# A helical minibinder on a redox-active disulfide protein

The starting design is a 65-residue minibinder that lays its first and third helices against redox-active disulfide protein 2 from a Heimdallarchaeota archaeon. All structures and binding effects here are model predictions, and experiments might show otherwise.

Target sequence: MIKEIEVFGPGCAKCKALKKSAEEAVEKLGWTHVKILYNTDMADVIQRGISATPALAVDGKVVLSGRYLPVNKLVALLQESE

Starting binder: SEERRNAAFALLTEWFLEEMAPKMSEEIRREFYRLYRAIMRNGGRVTKEQYEALIEFAKKVEKEA

Computed backbone of the complex, before any changes:
């Protein structure tokens, strides 16, 4: 069971869009216990091995890097990560 | 790995120049360019020591922001 989704980036437009897509995807899935975190600490992002932002991790595992996904594709990605 | 360190340099450079440099002191901007030039002198290959310096630089920038 997924407990946490973390979105990474410095706060650019694509980063905010990915965060919004993650919120909507979790809502569509009915996952009321999932926390959505937004990490803008670029030193931490780089140390995590992230090479491009925006990025998204599911329970600490990066599954998306360097691009945004719309809600429906993000739903599919999250279900694959379950 | 060298590939991971090079990618970190590219991401930090983009972030710093696009988002942070206008907000920073001249001293911090000069520090960035010293790091940048040293790496480029090495053909764009980032050593472990340089990678650690880039991480410490990013932390300094975040603290000053």
């Amino acid at each position: 069971m997924i407990k946490e989704i973390e979105v990474f980036g410095p706060g650019c437009a694509k980063c905010k869009a990915l965060k919004k897509s993650a919120e909507e995807a979790v809502e569509k899935l009915g996952w009321t216990h999932v926390k959505i975190l937004y990490n803008t600490d670029m030193a931490d992002v780089i140390q995590r091995g992230i090479s491009a932002t925006p990025a998204l991790a599911v329970d600490g595992k990066v599954v998306l890097s360097g691009r945004y996904l719309p809600v429906n594709k993000l739903v599919a990605l999250l279900q694959e990560s379950e | 790995s060298e590939e991971r360190r090079n990618a970190a340099f590219a991401l930090l450079t983009e972030w710093f120049l696009e988002e942070m440099a206008p907000k920073m002191s001249e001293e911090i901007r000069r520090e960035f360019y010293r790091l940048y030039r040293a790496i480029m002198r090495n053909g764009g290959r980032v050593t472990k020591e340089q990678y650690e310096a880039l991480i410490e630089f990013a932390k300094k920038v975040e603290k000053e922001a």

From helix 1, Leu11 rests against the target's Met42 and Ser51, Leu12 against Ile46, and Trp15 against Pro10 and Met42. Arg4 lies along target Gly49 and hydrogen-bonds to the Gln47 backbone. From helix 3, Ile55 meets target Ile46 and Gln47, Ala58 meets Ala43, and Glu62 hydrogen-bonds to the Met42 backbone near Asp41.

Each candidate mutates the best binder so far, the parent sequence, and is compared with it.

## The two ends of the interface

With Arg4→Lys + Tyr51→Trp, predicted affinity falls, and the binder cannot be placed reliably. Lysine may not reproduce arginine's bond to the target's Gln47 backbone, or tryptophan may be too bulky where tyrosine only grazed target Ile46 and Gln47.

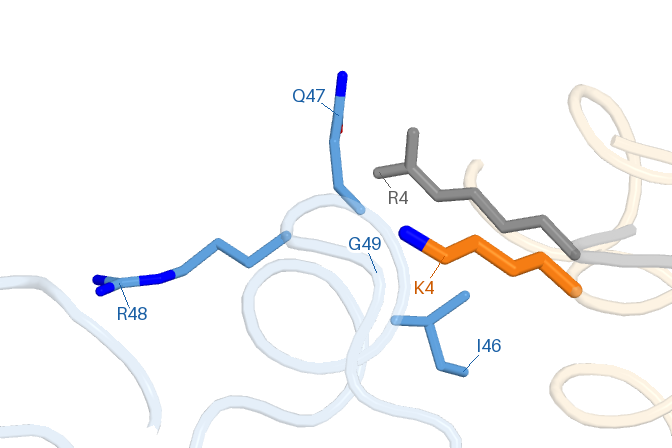
Arg4→Lys near target Gln47 and Gly49, with the old side chain gray, the new one orange and target residues blue. Each close-up shows one of several predicted models, with close polar atoms joined by dashes; the description keeps to bonds found in a majority of the models.

Lys48→Arg + Glu62→Gln comes out ahead in the prediction and becomes the parent sequence. Binder position 48 stays clear of the target, while Gln62 hydrogen-bonds to the backbone of target Thr40, Met42 and Ala43. Removing a negative charge beside target Asp41 probably helps, though the mutations are not tested separately.

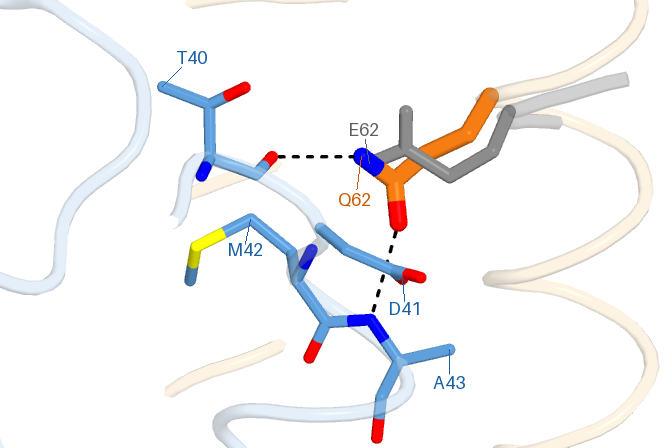
Glu62→Gln beside target Thr40, Asp41, Met42 and Ala43.

Arg4→Tyr + Trp15→Phe + Tyr51→Thr + Gln62→Trp ranks far lower in the prediction. No dependable complex emerges, perhaps because aromatic rings replace the backbone-binding Arg4 and Gln62 while a smaller ring must cover target Pro10 and Met42.

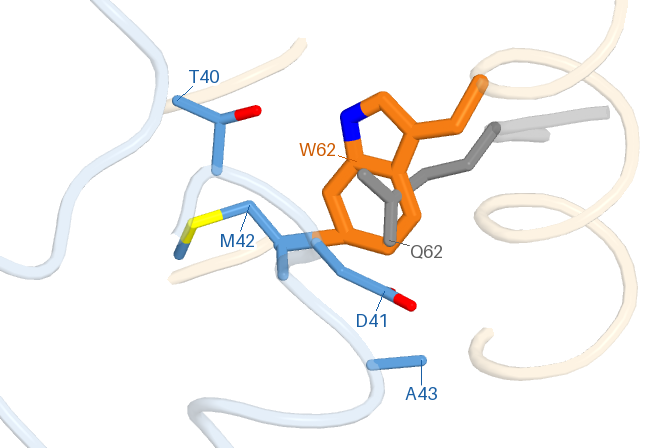
Gln62→Trp with target residues Thr40 to Ala43.

## Around the target's Met42

Predicted affinity rises with Glu3→Arg + Glu14→Lys + Glu19→His + Ala58→Ile, and all four are carried forward. Ile58 reaches target Met42 as well as Ala43, and His19 settles against Pro10, whereas positions 3 and 14 make no lasting contact. Gln62 trades its bonds to the target's Thr40 and Ala43 backbone for one to Asp41. Fuller packing is a plausible cause, but the overall charge shifts too.

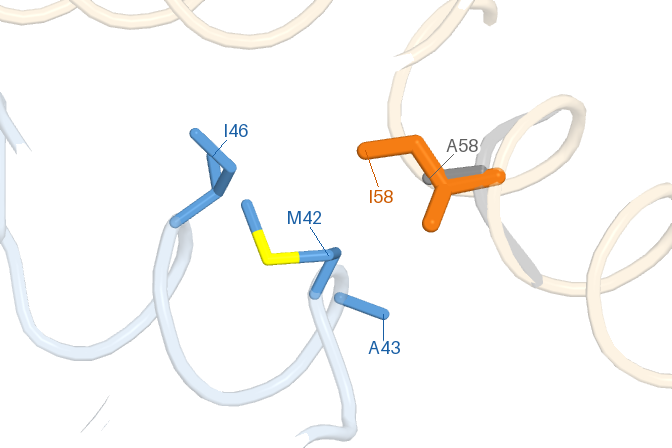
Ala58→Ile facing target Met42, Ala43 and Ile46.

Lys14→Glu + His19→Thr + Gln62→Ser + Glu64→Leu is expected to be a much weaker binder. Its placement is uncertain, but serine is probably too short to bridge target Asp41 and Met42, and threonine offers Pro10 less surface than histidine does.

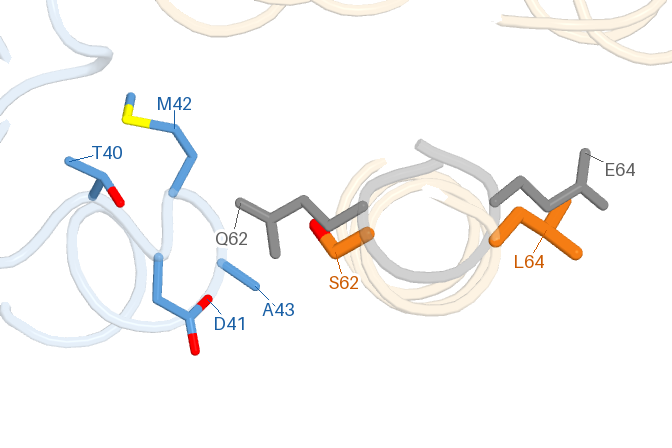
Gln62→Ser + Glu64→Leu near target Thr40 to Ala43.

For Leu11→Ile + Ile55→Pro, predicted affinity decreases steeply, and no arrangement is convincing. Both parent residues cover target Ile46. Proline probably distorts helix 3, so this says little about isoleucine at 11.

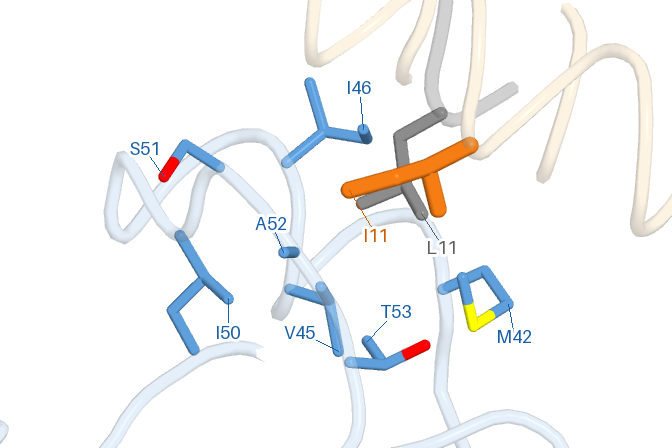
Leu11→Ile among target Met42, Ile46, Ser51 and Ala52.

Ala7→Gly + Gln62→Met falls far behind in the prediction. Methionine only brushes target Thr40 and gives up glutamine's hydrogen bonds to Asp41 and Met42. Glycine keeps a faint contact with target Ser51 but may loosen helix 1.

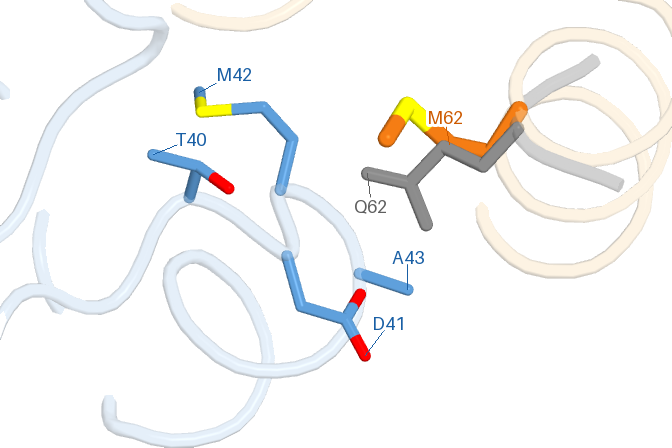
Gln62→Met beside target Thr40, Asp41 and Met42.

Predicted affinity falls sharply with Leu11→Ala + Tyr51→Phe, leaving the binding mode unresolved. Leucine spans target Met42, Ile46, Ser51 and Ala52, so alanine would likely leave a hollow. The loss of tyrosine's hydroxyl near target Ile46 may also matter.

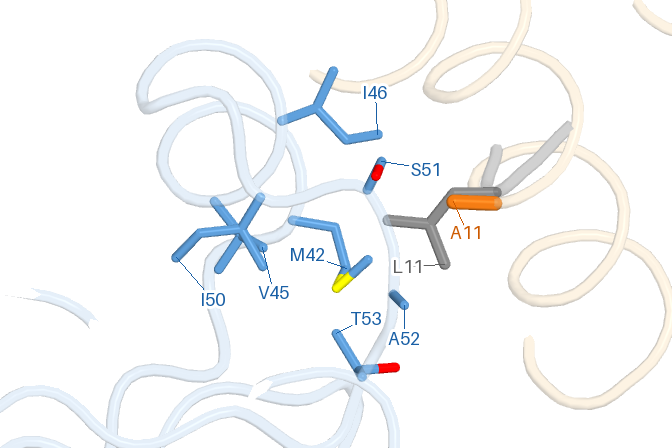
Leu11→Ala opposite target Met42, Ile46, Ser51 and Ala52.

## Helix 3 and the loop before it

Val46→Ala alone is expected to give a far weaker binder. Neither version of this loop residue holds a contact with the target, yet Ile55 loses target Gln47, and Ile58 loses Met42 and Ala43. The valine may help position helix 3.

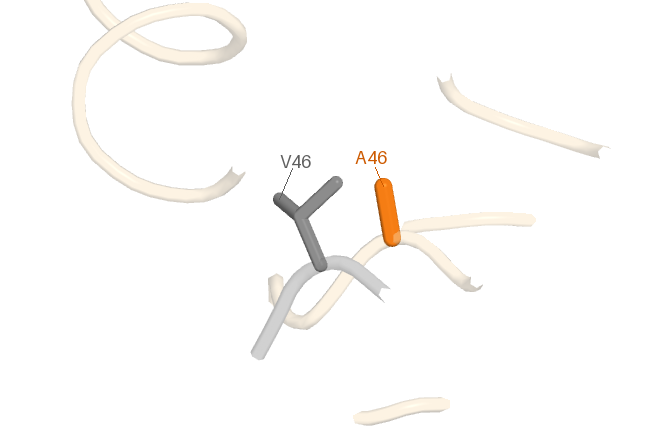
Val46→Ala, with no target residue close enough to be drawn.

Ile58→Met + Gln62→Leu ranks much lower in the prediction. Met58 extends to target Ile46, but Leu62 merely leans on Ala43, without glutamine's hydrogen bonds. Trp15 also slips off target Pro10 and Tyr51 off Ile46, suggesting a poorer fit across both helices.

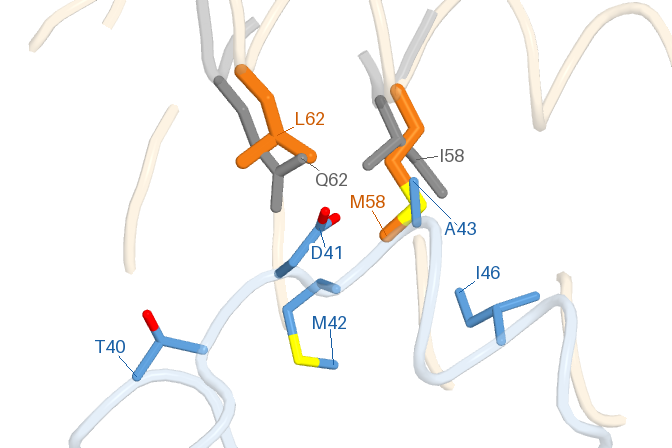
Ile58→Met + Gln62→Leu against target Asp41, Met42, Ala43 and Ile46.

With Arg4→Gln + Leu11→Val + Ile55→Val + Gln62→Tyr, predicted affinity decreases greatly. The model finds no trustworthy fit. The valines would thin the cover over target Ile46, and tyrosine is unlikely to copy glutamine's bonding at Asp41.

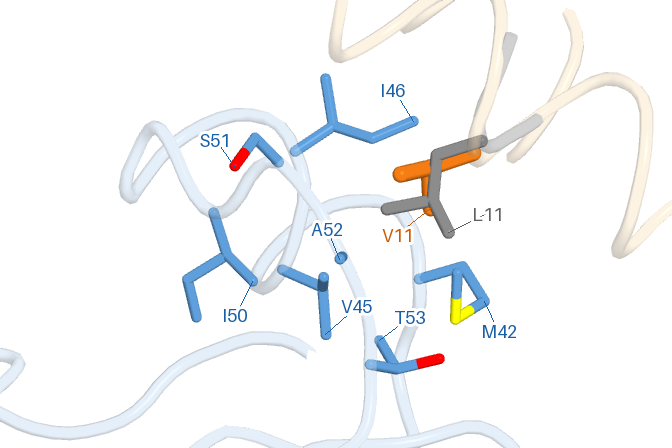
Leu11→Val facing target Met42, Ile46 and Ser51.

Predicted affinity increases with Leu54→Ile, which joins the parent sequence. Neither side chain engages the target, so the contacts do not explain the gain.

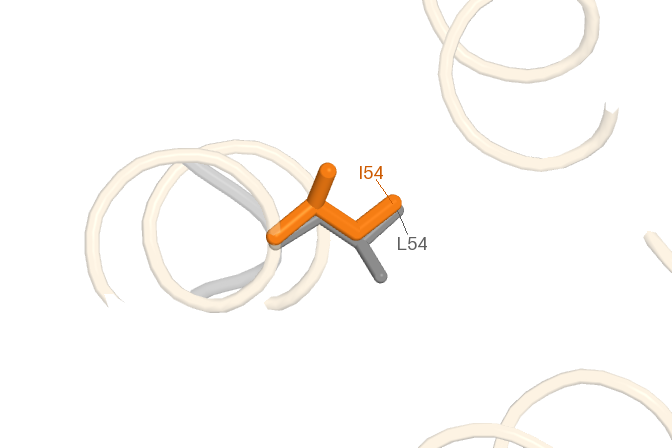
Leu54→Ile, with no target residue near enough to appear.

## Over the target's Ile46 and Ser51

Arg4→Leu + Ile55→Asp comes out far behind in the prediction, with no well-defined complex. Leucine cannot make arginine's bond to the target's Gln47 backbone, and aspartate would put a charge against nonpolar Ile46.

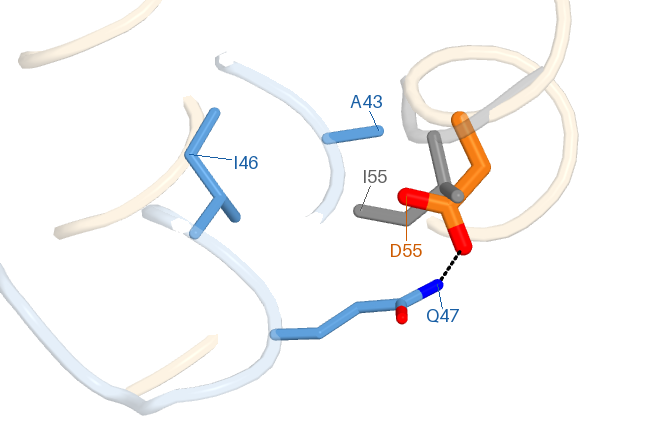
Ile55→Asp beside target Ala43, Ile46 and Gln47.

Leu11→Met + Trp15→Leu is expected to bind much more weakly. Met11 adds target Ala52 and Thr53, and Leu15 still meets Pro10 and Met42, but Tyr51 leaves Ile46 and Gln62 leaves Asp41. Reshaping the helix 1 face may shift how helix 3 lands.

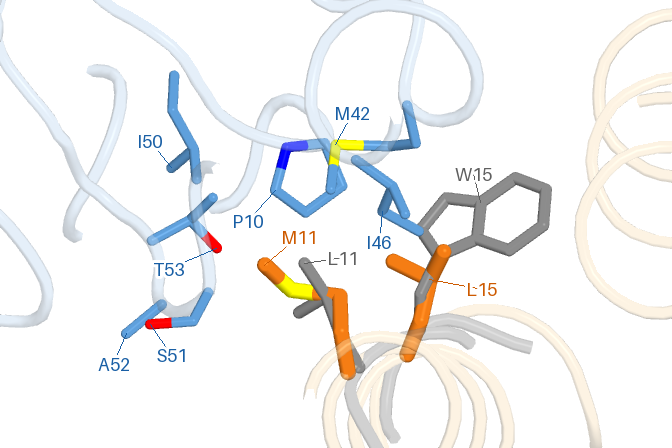
Leu11→Met + Trp15→Leu over target Pro10, Met42, Ile46 and Ser51.

Predicted affinity drops heavily for Tyr51→Arg + Ile58→Phe. Arg51 hydrogen-bonds to the target's Ile46 backbone, and Phe58 also reaches that residue. However, Leu11 loses target Ile46, Trp15 loses Met42, and Gln62 loses its bond to Asp41, as though the newcomers crowd out established contacts.

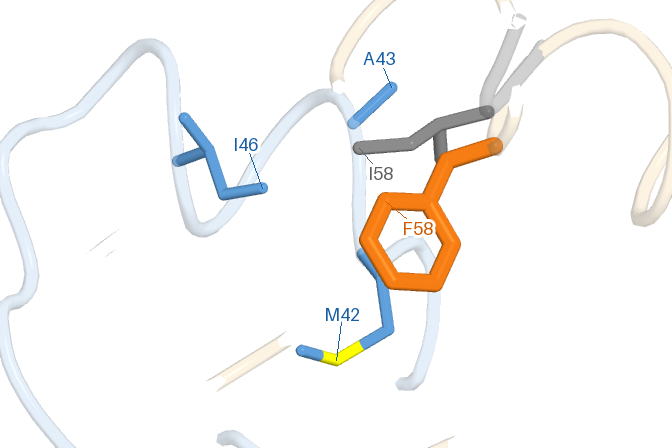
Ile58→Phe against target Met42, Ala43 and Ile46.

## Along the target's Pro10 and Asp41

His19→Glu + Arg41→Lys + Ile58→Ala + Gln62→Glu ranks lower in the prediction. Three of these restore starting residues: Glu19 gives up target Pro10, Ala58 gives up Met42, and Glu62 returns a negative charge to the vicinity of Asp41, losing that hydrogen bond. Binder position 41 stays out of the interface.

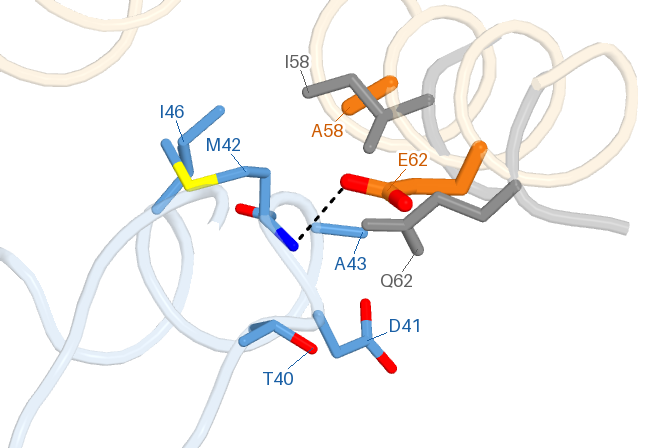
Ile58→Ala + Gln62→Glu near target Asp41, Met42 and Ala43.

## The face of helix 1

Leu11→Met + Leu12→Glu + Trp15→Leu + Tyr51→Arg is expected to be a far weaker binder, and its position on the target is unclear. It combines mutations from earlier unfavorable candidates with a new charge near target Ile46, probably eroding the nonpolar face.

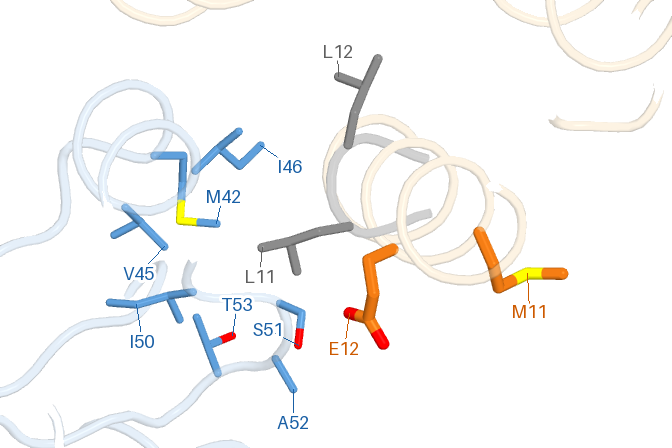
Leu11→Met + Leu12→Glu near target Met42, Ile46 and Ser51, with the variant laid onto the earlier design's pose.

With Arg3→Ala + Leu11→Phe, predicted affinity falls a long way. Position 3 remains away from the target. Phe11 adds target Val45 and Thr53, but Gln62 moves from Asp41 toward Thr40, so the larger ring may alter how the binder sits.

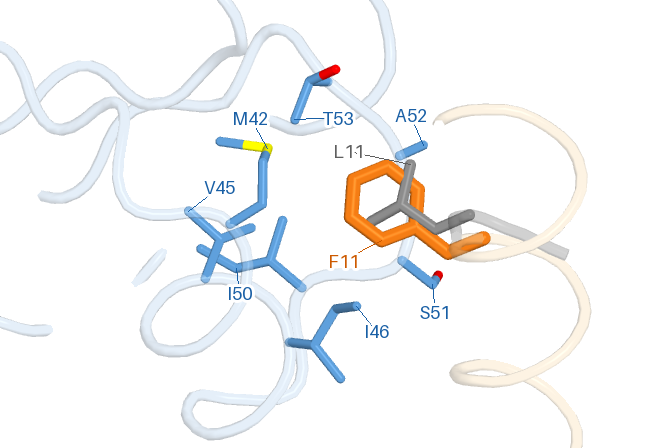
Leu11→Phe among target Met42, Val45, Ile46, Ser51 and Thr53.

Ala7→Asn + Leu12→Phe comes out ahead in the prediction and is kept. Asn7 rests against target Ser51, which alanine only skimmed, while Phe12 remains as marginal to Ile46 as leucine was. Closer contact at the polar rim may help, though neither mutation is isolated.

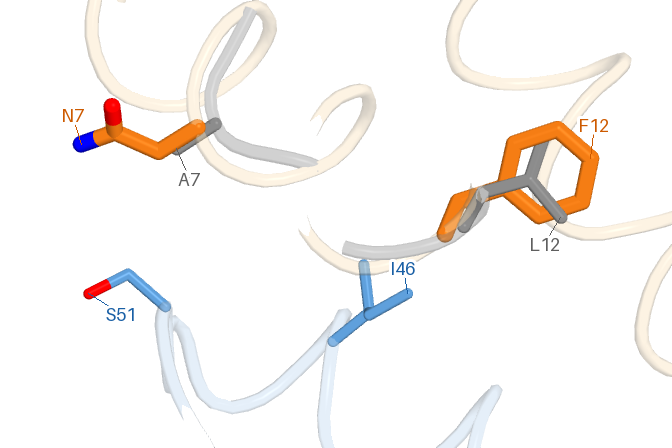
Ala7→Asn + Leu12→Phe beside target Ser51 and Ile46.

## The assembled interface

That last candidate is the best of the run. It has a confidently modelled interface and ranks far above the start in predicted affinity, carrying Glu3→Arg + Ala7→Asn + Leu12→Phe + Glu14→Lys + Glu19→His + Lys48→Arg + Leu54→Ile + Ala58→Ile + Glu62→Gln.

Final binder: SERRRNNAFALFTKWFLEHMAPKMSEEIRREFYRLYRAIMRNGGRVTREQYEAIIEFIKKVQKEA

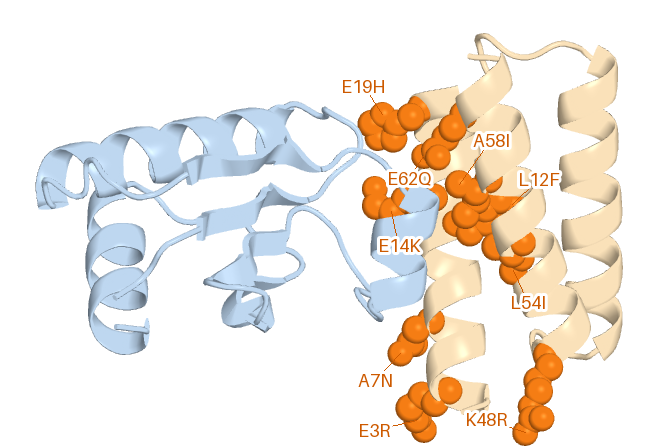
The final complex, with the target pale blue, the binder pale orange and side chains that differ from the start as orange spheres.

The predictions favor a closely fitted nonpolar cover over the target's Met42, Ala43 and Ile46, supplied by binder Leu11, Ile55 and Ile58 and flanked by Tyr51 and Lys59. They also favor the rings of Trp15 and His19 on target Pro10 and the small polar Asn7 at Ser51. At binder position 62 they prefer a neutral amide, glutamine, which can hydrogen-bond to both target Asp41 and the Met42 backbone. Behind the interface, binder Val46 and Ile54 are each supported by a single-mutation comparison.

Most other evidence comes from combined mutations, but it argues against an acidic or hydrophobic residue at 62, proline or charge at 55, and replacing Leu11, Trp15, Tyr51 or Arg4. Extra reach is not enough: candidates with methionine or phenylalanine at 11 or 58 can touch more of the target locally, yet lose contacts elsewhere and are predicted to bind more weakly.